A lysine on a helix of the bacterial protein Darcynin sits where both chains of this antibody Fv meet the target, with an oppositely charged aspartate right beside it.

Target sequence: MSTEPQTMTLFMLVRTTPAWLALAPKDRFAFFDAHIDPLLAAQPAVKLRFYDAEFYDARVSDVLVWETADQAAYRAIVEGLRETPFWDHYFHIVDIIPAIENAYADHYDAKLIGAAA

Starting design: VH: EVKLEESGGGLVQPGGSMKLSCAASGFKVSDKTMDWVRQSPEKGLEWVAEIMKESLGGAIHYAESVKGRFTVSRDDSKSSVYLQMNSLRAEDTGIYYCSGNYLNYWGQGTLVTVSA VL: QVVLTQSPGIMSASPGEKVTITCSASSSKYLMYWFQQKPGTSPKLWIYSTSFLSSGVPARFRGSGSGTSYSLTISRMEAEDAATYYCQQNGENYVTFGGGTKLEIK

This is the structural model for those sequences.
């Protein structure tokens, strides 16, 4: 039985704003390098995956999937994001949905949903 | 620690060729967008060329003044970025800087003098 | 392509004076970058994304602007601020710099 903290996945649903869409591509890439990458580098316990969603959902342009067992590290990143134009200037935060993978199966010591028998 | 060091500059005749090298340490050169920028007393800072990081497709772009004459390349195994300069002109004279991560890192520059 | 015009080309300021350097773009932009360069050294990214100071840049520096008009301001000139300042913008597949403003201490 592991005593490790529980891994949580946080689905941050965002929508691009006109301010973001007006930027040249290189300005967008440089923004992530200048503002987002340092926040991630400071918190190596947090993994981020970035998904394009605008083809499938009119409300949400992107889904940022954060994965960590260190919730203080995640909160430090979010505090940092709120101090940049990411938060409510380039992206509207539509929702943040915290989740635990297969908590039901873990509770009953059962096979993971979607795993091969 | 990030370091960039240019080499290969010197004196060259008009119409000649020269290859500049930029040795990088502290990062993989394909992981960062890399640029060449030159400087002369007459024109100040002038962007020359870029090679985008590989994760963004590695596209290469040139200033109009050098298009068709200059070629950028990189080699991860040698941790280096190169600028091949052909058909050199007097107006290409200047200090050539290697710069990385959207102009955030800079080497010390290497002098290119194109003189008859 | 977007041309950046800096003003003035050269200026002097006494210690403690407020300094403003301007950068005019030939068409509307949304972000501007500023570089500081001292003689014999490489340029340093000084202000990025119009208004954010690079690490180690003194708080007396400020960047601002939008559209075609951008500025770098020093609230109180110090001797170490004497340098040449360049504005820079990104196009779709190109980069341009302004002509530079040489700032001297009186």
């Amino acid at each position: 039985m592991s005593t490790e903290p529980q891994t949580m996945t946080l689905f941050m649903l965002v929508r691009t704003t006109p301010a973001w869409l007006a930027l040249a591509p290189k300005d967008r890439f440089a923004f992530f390098d200048a503002h987002i990458d340092p926040l991630l580098a400071a918190q190596p316990a947090v993994k981020l995956r970035f998904y394009d969603a605008e083809f499938y959902d009119a409300r949400v342009s992107d889904v940022l999937v954060w994965e960590t067992a260190d919730q203080a590290a995640y909160r430090a990143i979010v505090e940092g994001l709120r101090e940049t134009p990411f938060w409510d200037h380039y992206f509207h935060i539509v929702d943040i949905i915290p989740a635990i993978e297969n908590a039901y199966a873990d509770h009953y010591d059962a096979k993971l949903i979607g795993a091969a028998a | 620690e990030v370091k960039l060091e240019e080499s290969g500059g010197g004196l060259v005749q008009p119409g000649g060729s020269m290859k500049l090298s930029c040795a990088a340490s502290g990062f993989k050169v394909s992981d960062k967008t890399m640029d060449w920028v030159r400087q002369s007393p007459e024109k100040g800072l002038e962007w020359v060329a870029e090679i985008m990081k590989e994760s963004l497709g590695g596209a290469i772009h040139y200033a109009e003044s050098v298009k068709g004459r200059f070629t950028v390349s990189r080699d991860d195994s040698k941790s280096s970025v190169y600028l091949q300069m052909n058909s050199l002109r007097a107006e290409d004279t200047g200090i050539y800087y290697c710069s990385g991560n959207y102009l955030n890192y800079w080497g010390q520059g290497t002098l290119v003098t194109v003189s008859a | 392509q977007v041309v950046l015009t800096q003003s003035p080309g050269i200026m002097s300021a006494s210690p403690g004076e407020k300094v403003t350097i301007t950068c005019s773009a030939s068409s509307s932009k949304y972000l501007m970058y500023w570089f500081q360069q001292k003689p014999g050294t490489s340029p340093k990214l000084w202000i990025y994304s119009t208004s954010f100071l690079s690490s180690g840049v003194p708080a007396r520096f400020r960047g601002s602007g939008s559209g075609t008009s951008y500025s770098l301001t020093i609230s109180r000139m110090e001797a170490e601020d004497a340098a040449t300042y360049y504005c820079q913008q990104n196009g779709e597949n190109y980069v341009t710099f302004g002509g530079g403003t040489k700032l001297e201490i009186k």

That lysine, K26, begins in a salt bridge with heavy E50, while its neighbour D27 takes hydrogen bonds from light Y33 and light N90. Binder residues are labelled heavy or light, unlabelled ones are the target's, and numbering is sequential along each chain. All structures and outcomes here are computed predictions, plausible but untested by experiment.

## Heavy 102 and light 94

Together, heavy Y102→F and light Y94→T are predicted to bind better. The CDR-H3 ring sheds its hydroxyl and still lies against K26, F29, A30 and D33. In CDR-L3, where tyrosine only grazes K26, threonine brings a backbone hydrogen bond to it. Light L31 also gains a backbone hydrogen bond to D27, light Y30 shifts from A22 to A24, and heavy M52 leaves F29. Neither change can be credited alone, and both enter the working design.

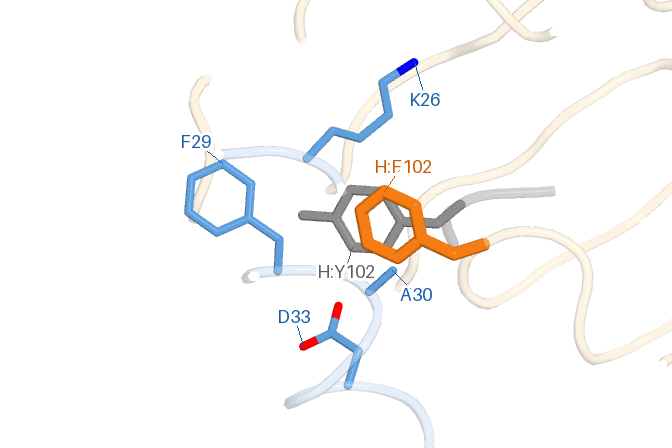
Heavy Y102→F, with the old side chain in gray, the new one in orange, and target K26, F29, A30 and D33 in blue. Each close-up shows one of several predicted models, with close polar atoms joined by dashes; the text counts only contacts that most of the models share.

## Light 31

With light L31→W, the modelled interaction gets weaker. This CDR-L1 leucine rests on L23 and D27. Tryptophan keeps L23 and reaches Y90, but gives up both the packing and the backbone bond at D27. New contacts from light Y48 to P85 and light S49 to Y90 do not compensate, so the indole may be too bulky to sit beside D27.

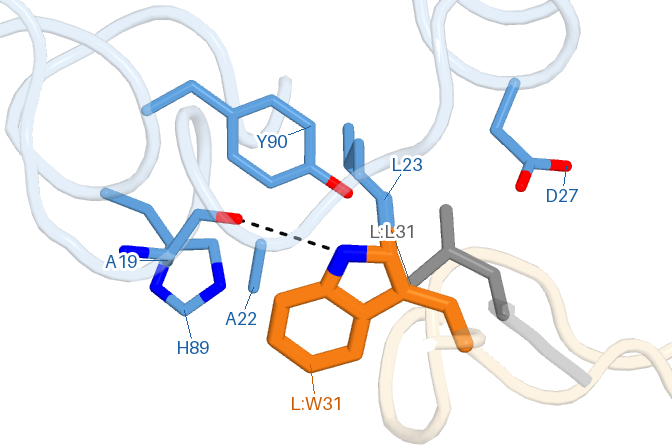
Light L31→W among target residues including L23, D27 and Y90.

## Light 94

Light T94→D is predicted to bind far worse. Threonine holds K26 through a backbone hydrogen bond, whereas the variant cannot be placed reliably on the target. An acid near a lysine looks attractive, but K26 already pairs with heavy E50, and another carboxylate may be costly to bury.

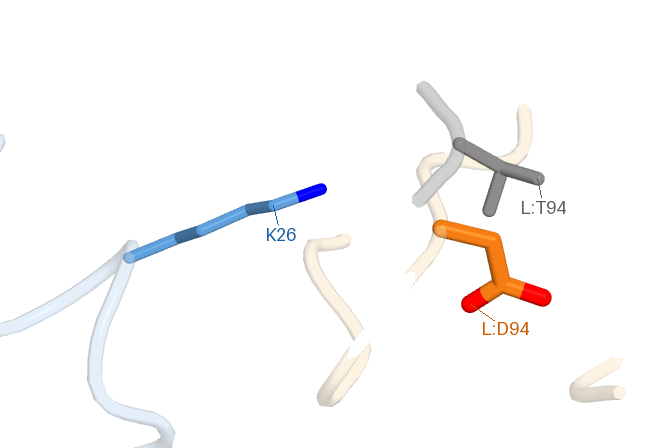
Light T94→D beside target K26.

## Heavy 102 and light 94 again

Pairing heavy F102→H with light T94→F weakens the modelled interaction. No dependable bound structure emerges, so the new contacts are unknown. Histidine may be too polar for the surface around F29 and A30, or phenylalanine may disturb the backbone bond to K26, but the effects cannot be separated.

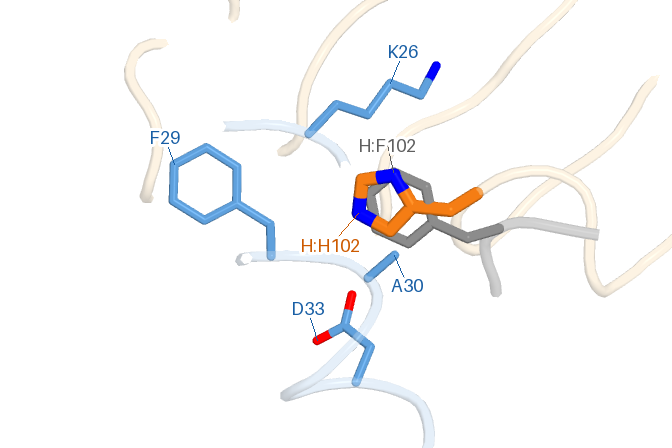
Heavy F102→H with target K26, F29, A30 and D33.

## Light 30

The light Y30→L variant is predicted to bind worse. The CDR-L1 tyrosine leans on A24, while leucine finds no lasting contact, and neighbouring light L31 loses its backbone bond to D27. The longer, flat ring probably spans a gap that leucine cannot.

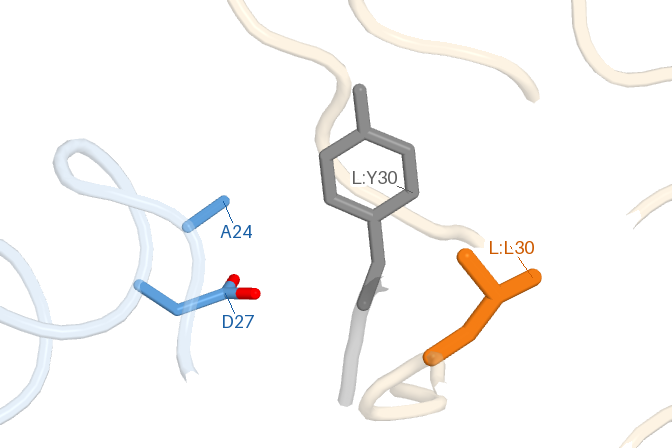
Light Y30→L near target A24 and D27.

## Light 33

Light Y33→F makes the modelled interaction much weaker. The change removes only the hydroxyl that hydrogen-bonds to D27, yet the binder no longer has a well-defined position. A carboxylate enclosed in an interface needs donors to replace water, which is probably this tyrosine's job.

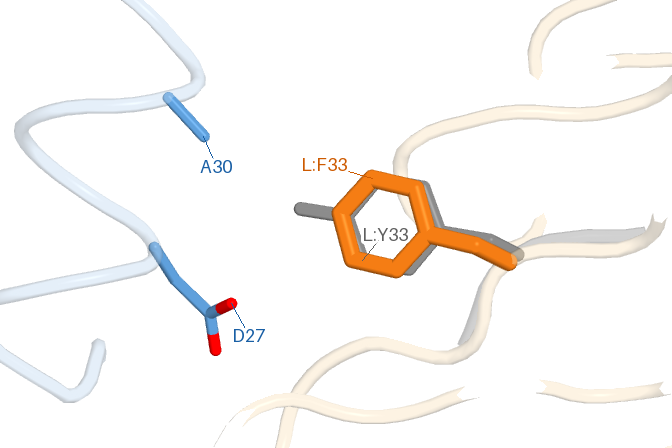
Light Y33→F next to target D27 and A30.

## Light 31 again

Predicted binding is far worse with light L31→R. Arginine could in principle pair with D27, but no trustworthy complex results. Since tryptophan also does worse here, the space against L23 and D27 seems to suit a compact nonpolar side chain, and leucine stays.

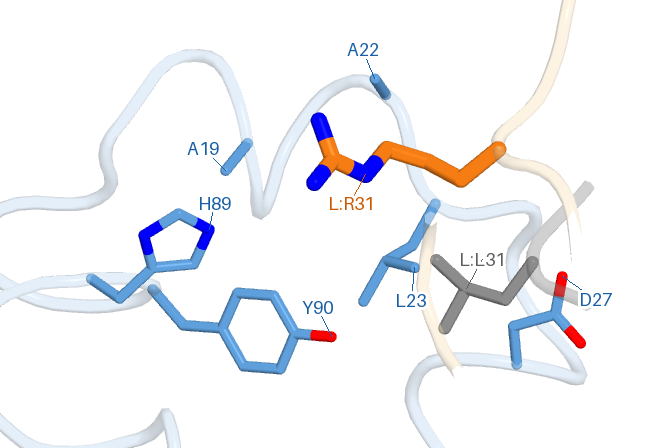
Light L31→R with nearby target residues including L23, D27 and Y90.

## Light 92

The modelled interaction gets stronger with light E92→P. Glutamate and proline alike only brush K26, and the differences appear elsewhere. Light Y48 gains packing against F31 and P85, light S49 gains a hydrogen bond to Y90, and light L31 loses its backbone bond to D27, which thus seems dispensable. Proline may stiffen CDR-L3 and reseat the light chain, or removing a negative charge may help near D27. The working design takes this change.

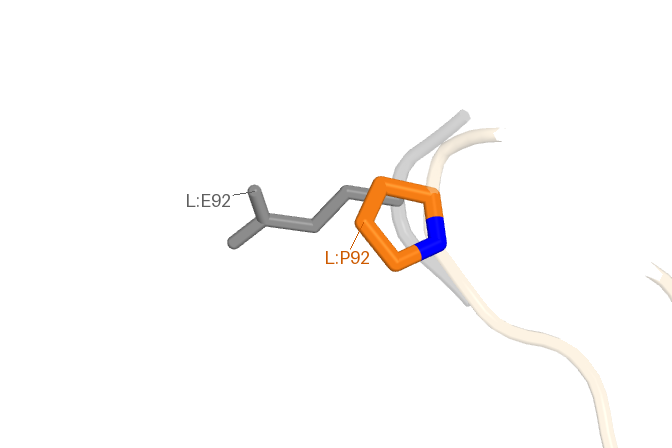
Light E92→P, with no target residue close enough to be drawn.

## Heavy 53

Heavy K53→R is predicted to bind better. Both side chains reach from CDR-H2 to lie against D33 and form a salt bridge with it, so the contacts alone do not explain the gain. Arginine's flat guanidinium group may meet the carboxylate with better geometry. It is carried forward.

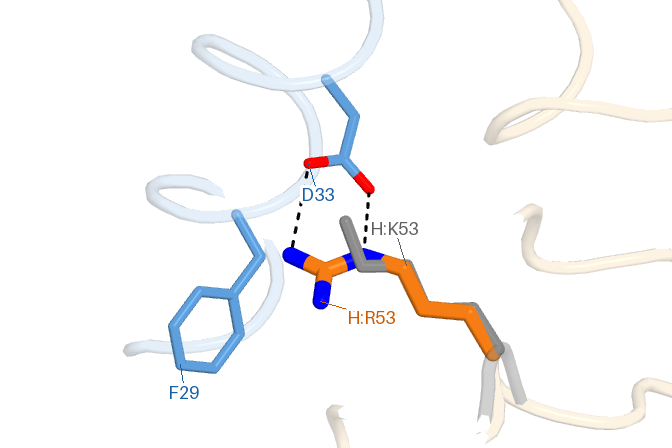
Heavy K53→R beside target F29 and D33.

## Light 52

Light F52→W leaves the modelled interaction about the same. Either CDR-L2 ring covers T84, P85 and H89 on a target loop. Phenylalanine apparently supplies all the flat surface this patch can use, and the working design keeps it.

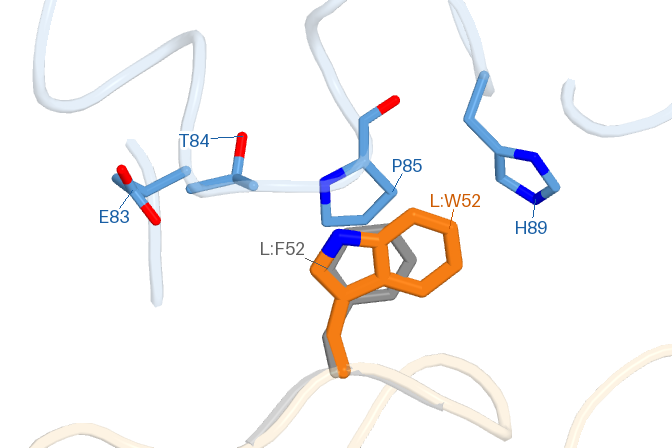
Light F52→W with target E83, T84, P85 and H89.

## Light 48

With light Y48→G, the design is predicted to bind worse. This framework tyrosine nestles against F31, H35 and P85, and glycine keeps no consistent contact with the target. Removing the ring probably leaves a hollow where the target's helix and loop come together.

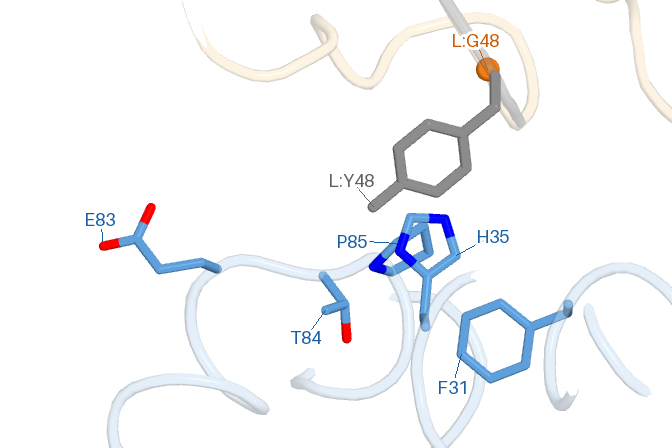
Light Y48→G facing target residues including F31, H35 and P85.

## Heavy 50 and light 52

Combining heavy E50→L and light F52→V greatly weakens the modelled interaction. The variant's placement is too uncertain to read contacts from. Leucine cannot form the salt bridge to K26, and valine offers less surface than a ring to T84, P85 and H89. Either loss, or both, could be responsible.

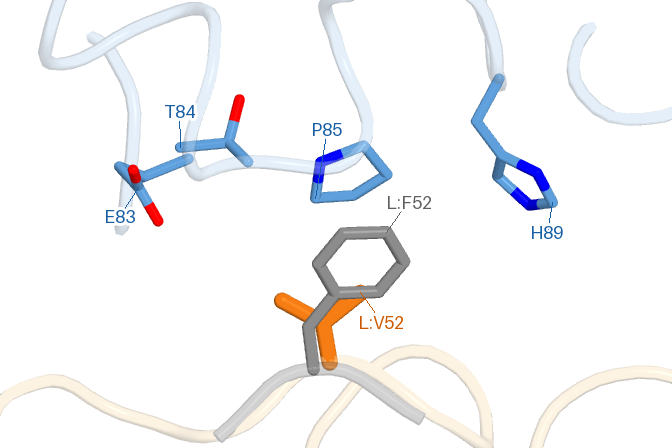
Light F52→V, with the variant laid onto the earlier design's pose beside target E83, T84, P85 and H89.

## Light 91

Light G91→Q is predicted to bind about as well as the working design. The backbone hydrogen bond to K26 persists, and glutamine adds no contact of its own. The main chain seems to do the work at this CDR-L3 position, so glycine remains.

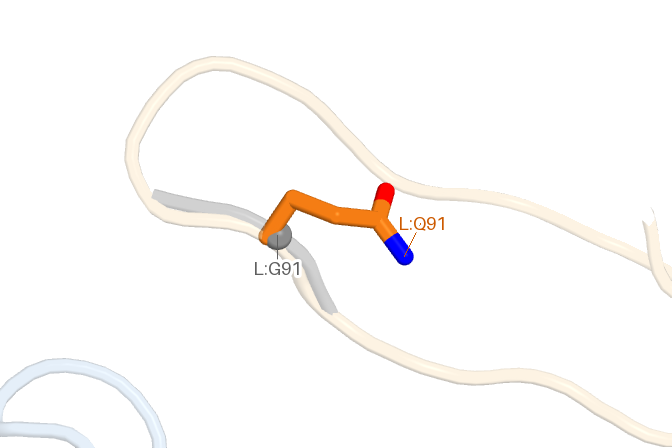
Light G91→Q, with no target residue near enough to appear.

## Light 90

After light N90→D, the modelled interaction is far weaker. Asparagine lies against K26 and hydrogen-bonds to D27, while the variant finds no convincing fit. Aspartate has nearly the same shape but lacks the amide donor, so it probably turns an attraction to D27 into repulsion between acids.

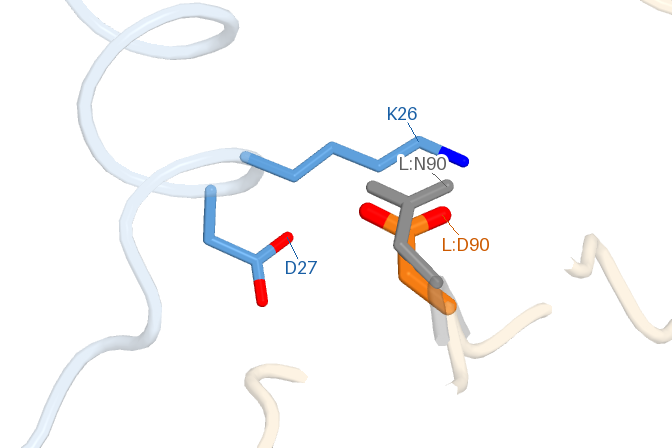
Light N90→D, with the variant laid onto the earlier design's pose beside target K26 and D27.

## Light 48 again

Light Y48→N is predicted to bind much worse. Asparagine still touches H35 and even hydrogen-bonds to it, but loses F31 and P85. As with glycine, the missing ring is the likely cause. The steeper drop here may reflect the added cost of putting a polar amide in largely nonpolar surroundings.

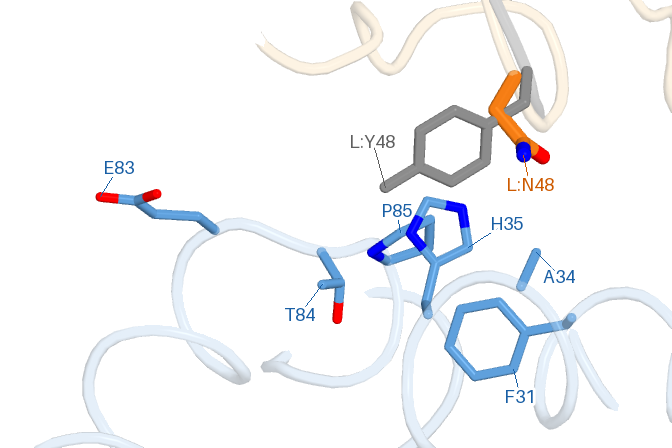
Light Y48→N among target residues including F31, H35 and P85.

## Heavy 102

The modelled interaction gets weaker with heavy F102→L. Leucine keeps K26 and A30 and picks up D27, but lets go of F29 and D33. Around D33, heavy R53 loses its packing and heavy N101 loses both packing and a hydrogen bond to the target backbone. Heavy K32 gains a salt bridge there and heavy E50 presses against K26, without making up the difference. The broad ring probably helps seat the heavy chain along the helix.

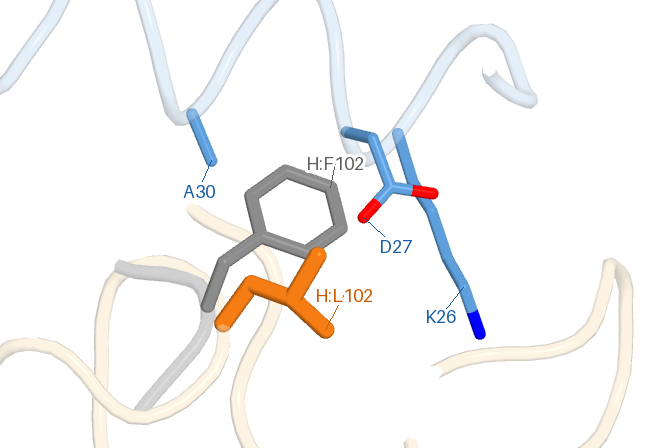
Heavy F102→L, with the old binder laid onto the new pose beside target K26, D27 and A30.

## Light 52 again

For light F52→R, predicted binding is far worse. Arginine stays against T84 and P85 and adds a hydrogen bond to the backbone of E83, but loses H89. Given that tryptophan is tolerated, this loop appears to prefer an aromatic face to a flexible, charged chain.

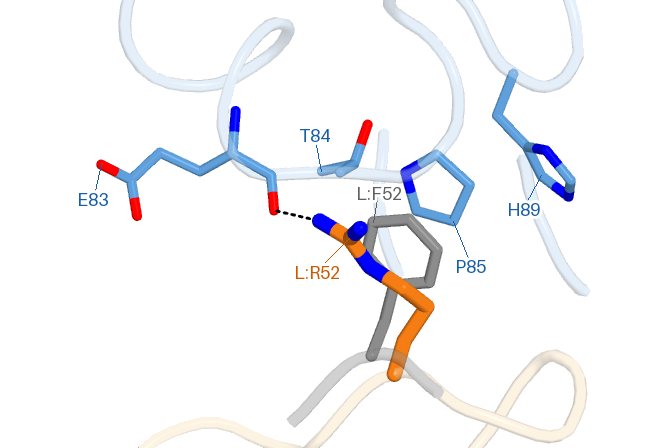
Light F52→R with target E83, T84, P85 and H89.

## Final design

The best design overall carries heavy K53→R, heavy Y102→F, light E92→P and light Y94→T, and is predicted to bind far better than the starting design.

Final sequence: VH: EVKLEESGGGLVQPGGSMKLSCAASGFKVSDKTMDWVRQSPEKGLEWVAEIMRESLGGAIHYAESVKGRFTVSRDDSKSSVYLQMNSLRAEDTGIYYCSGNFLNYWGQGTLVTVSA VL: QVVLTQSPGIMSASPGEKVTITCSASSSKYLMYWFQQKPGTSPKLWIYSTSFLSSGVPARFRGSGSGTSYSLTISRMEAEDAATYYCQQNGPNTVTFGGGTKLEIK

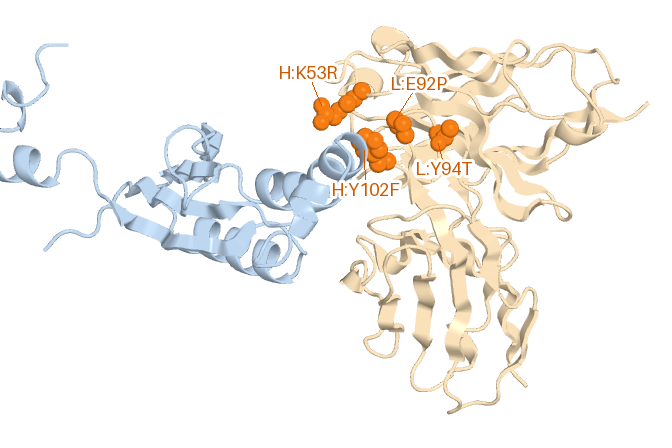
The whole final complex, with the target in pale blue, the binder in pale orange, and side chains that differ from the start as orange spheres.

## What Darcynin wants from a binder

The predictions favor a matched partner for each of K26, D27 and D33. D27 wants neutral hydrogen-bond donors, the hydroxyl of light Y33 and the amide of light N90. K26 is met by an acid at heavy 50 and by backbone hydrogen bonds at light 91 and light 94. D33 pairs with a base at heavy 53, preferably arginine.

Around these polar contacts, the predictions favor rings: phenylalanine at heavy 102 along the helix, tyrosine at light 48 against F31, H35 and P85, phenylalanine or tryptophan at light 52, and tyrosine at light 30. Leucine suits light 31, and proline suits light 92 despite hardly meeting the target.

The changes to avoid are those that strip a donor from D27, put aspartate at light 90 or light 94, crowd light 31, or trade an interface ring for a smaller or charged side chain. At light 48 and light 52, a new hydrogen bond is not predicted to repay the loss of aromatic packing.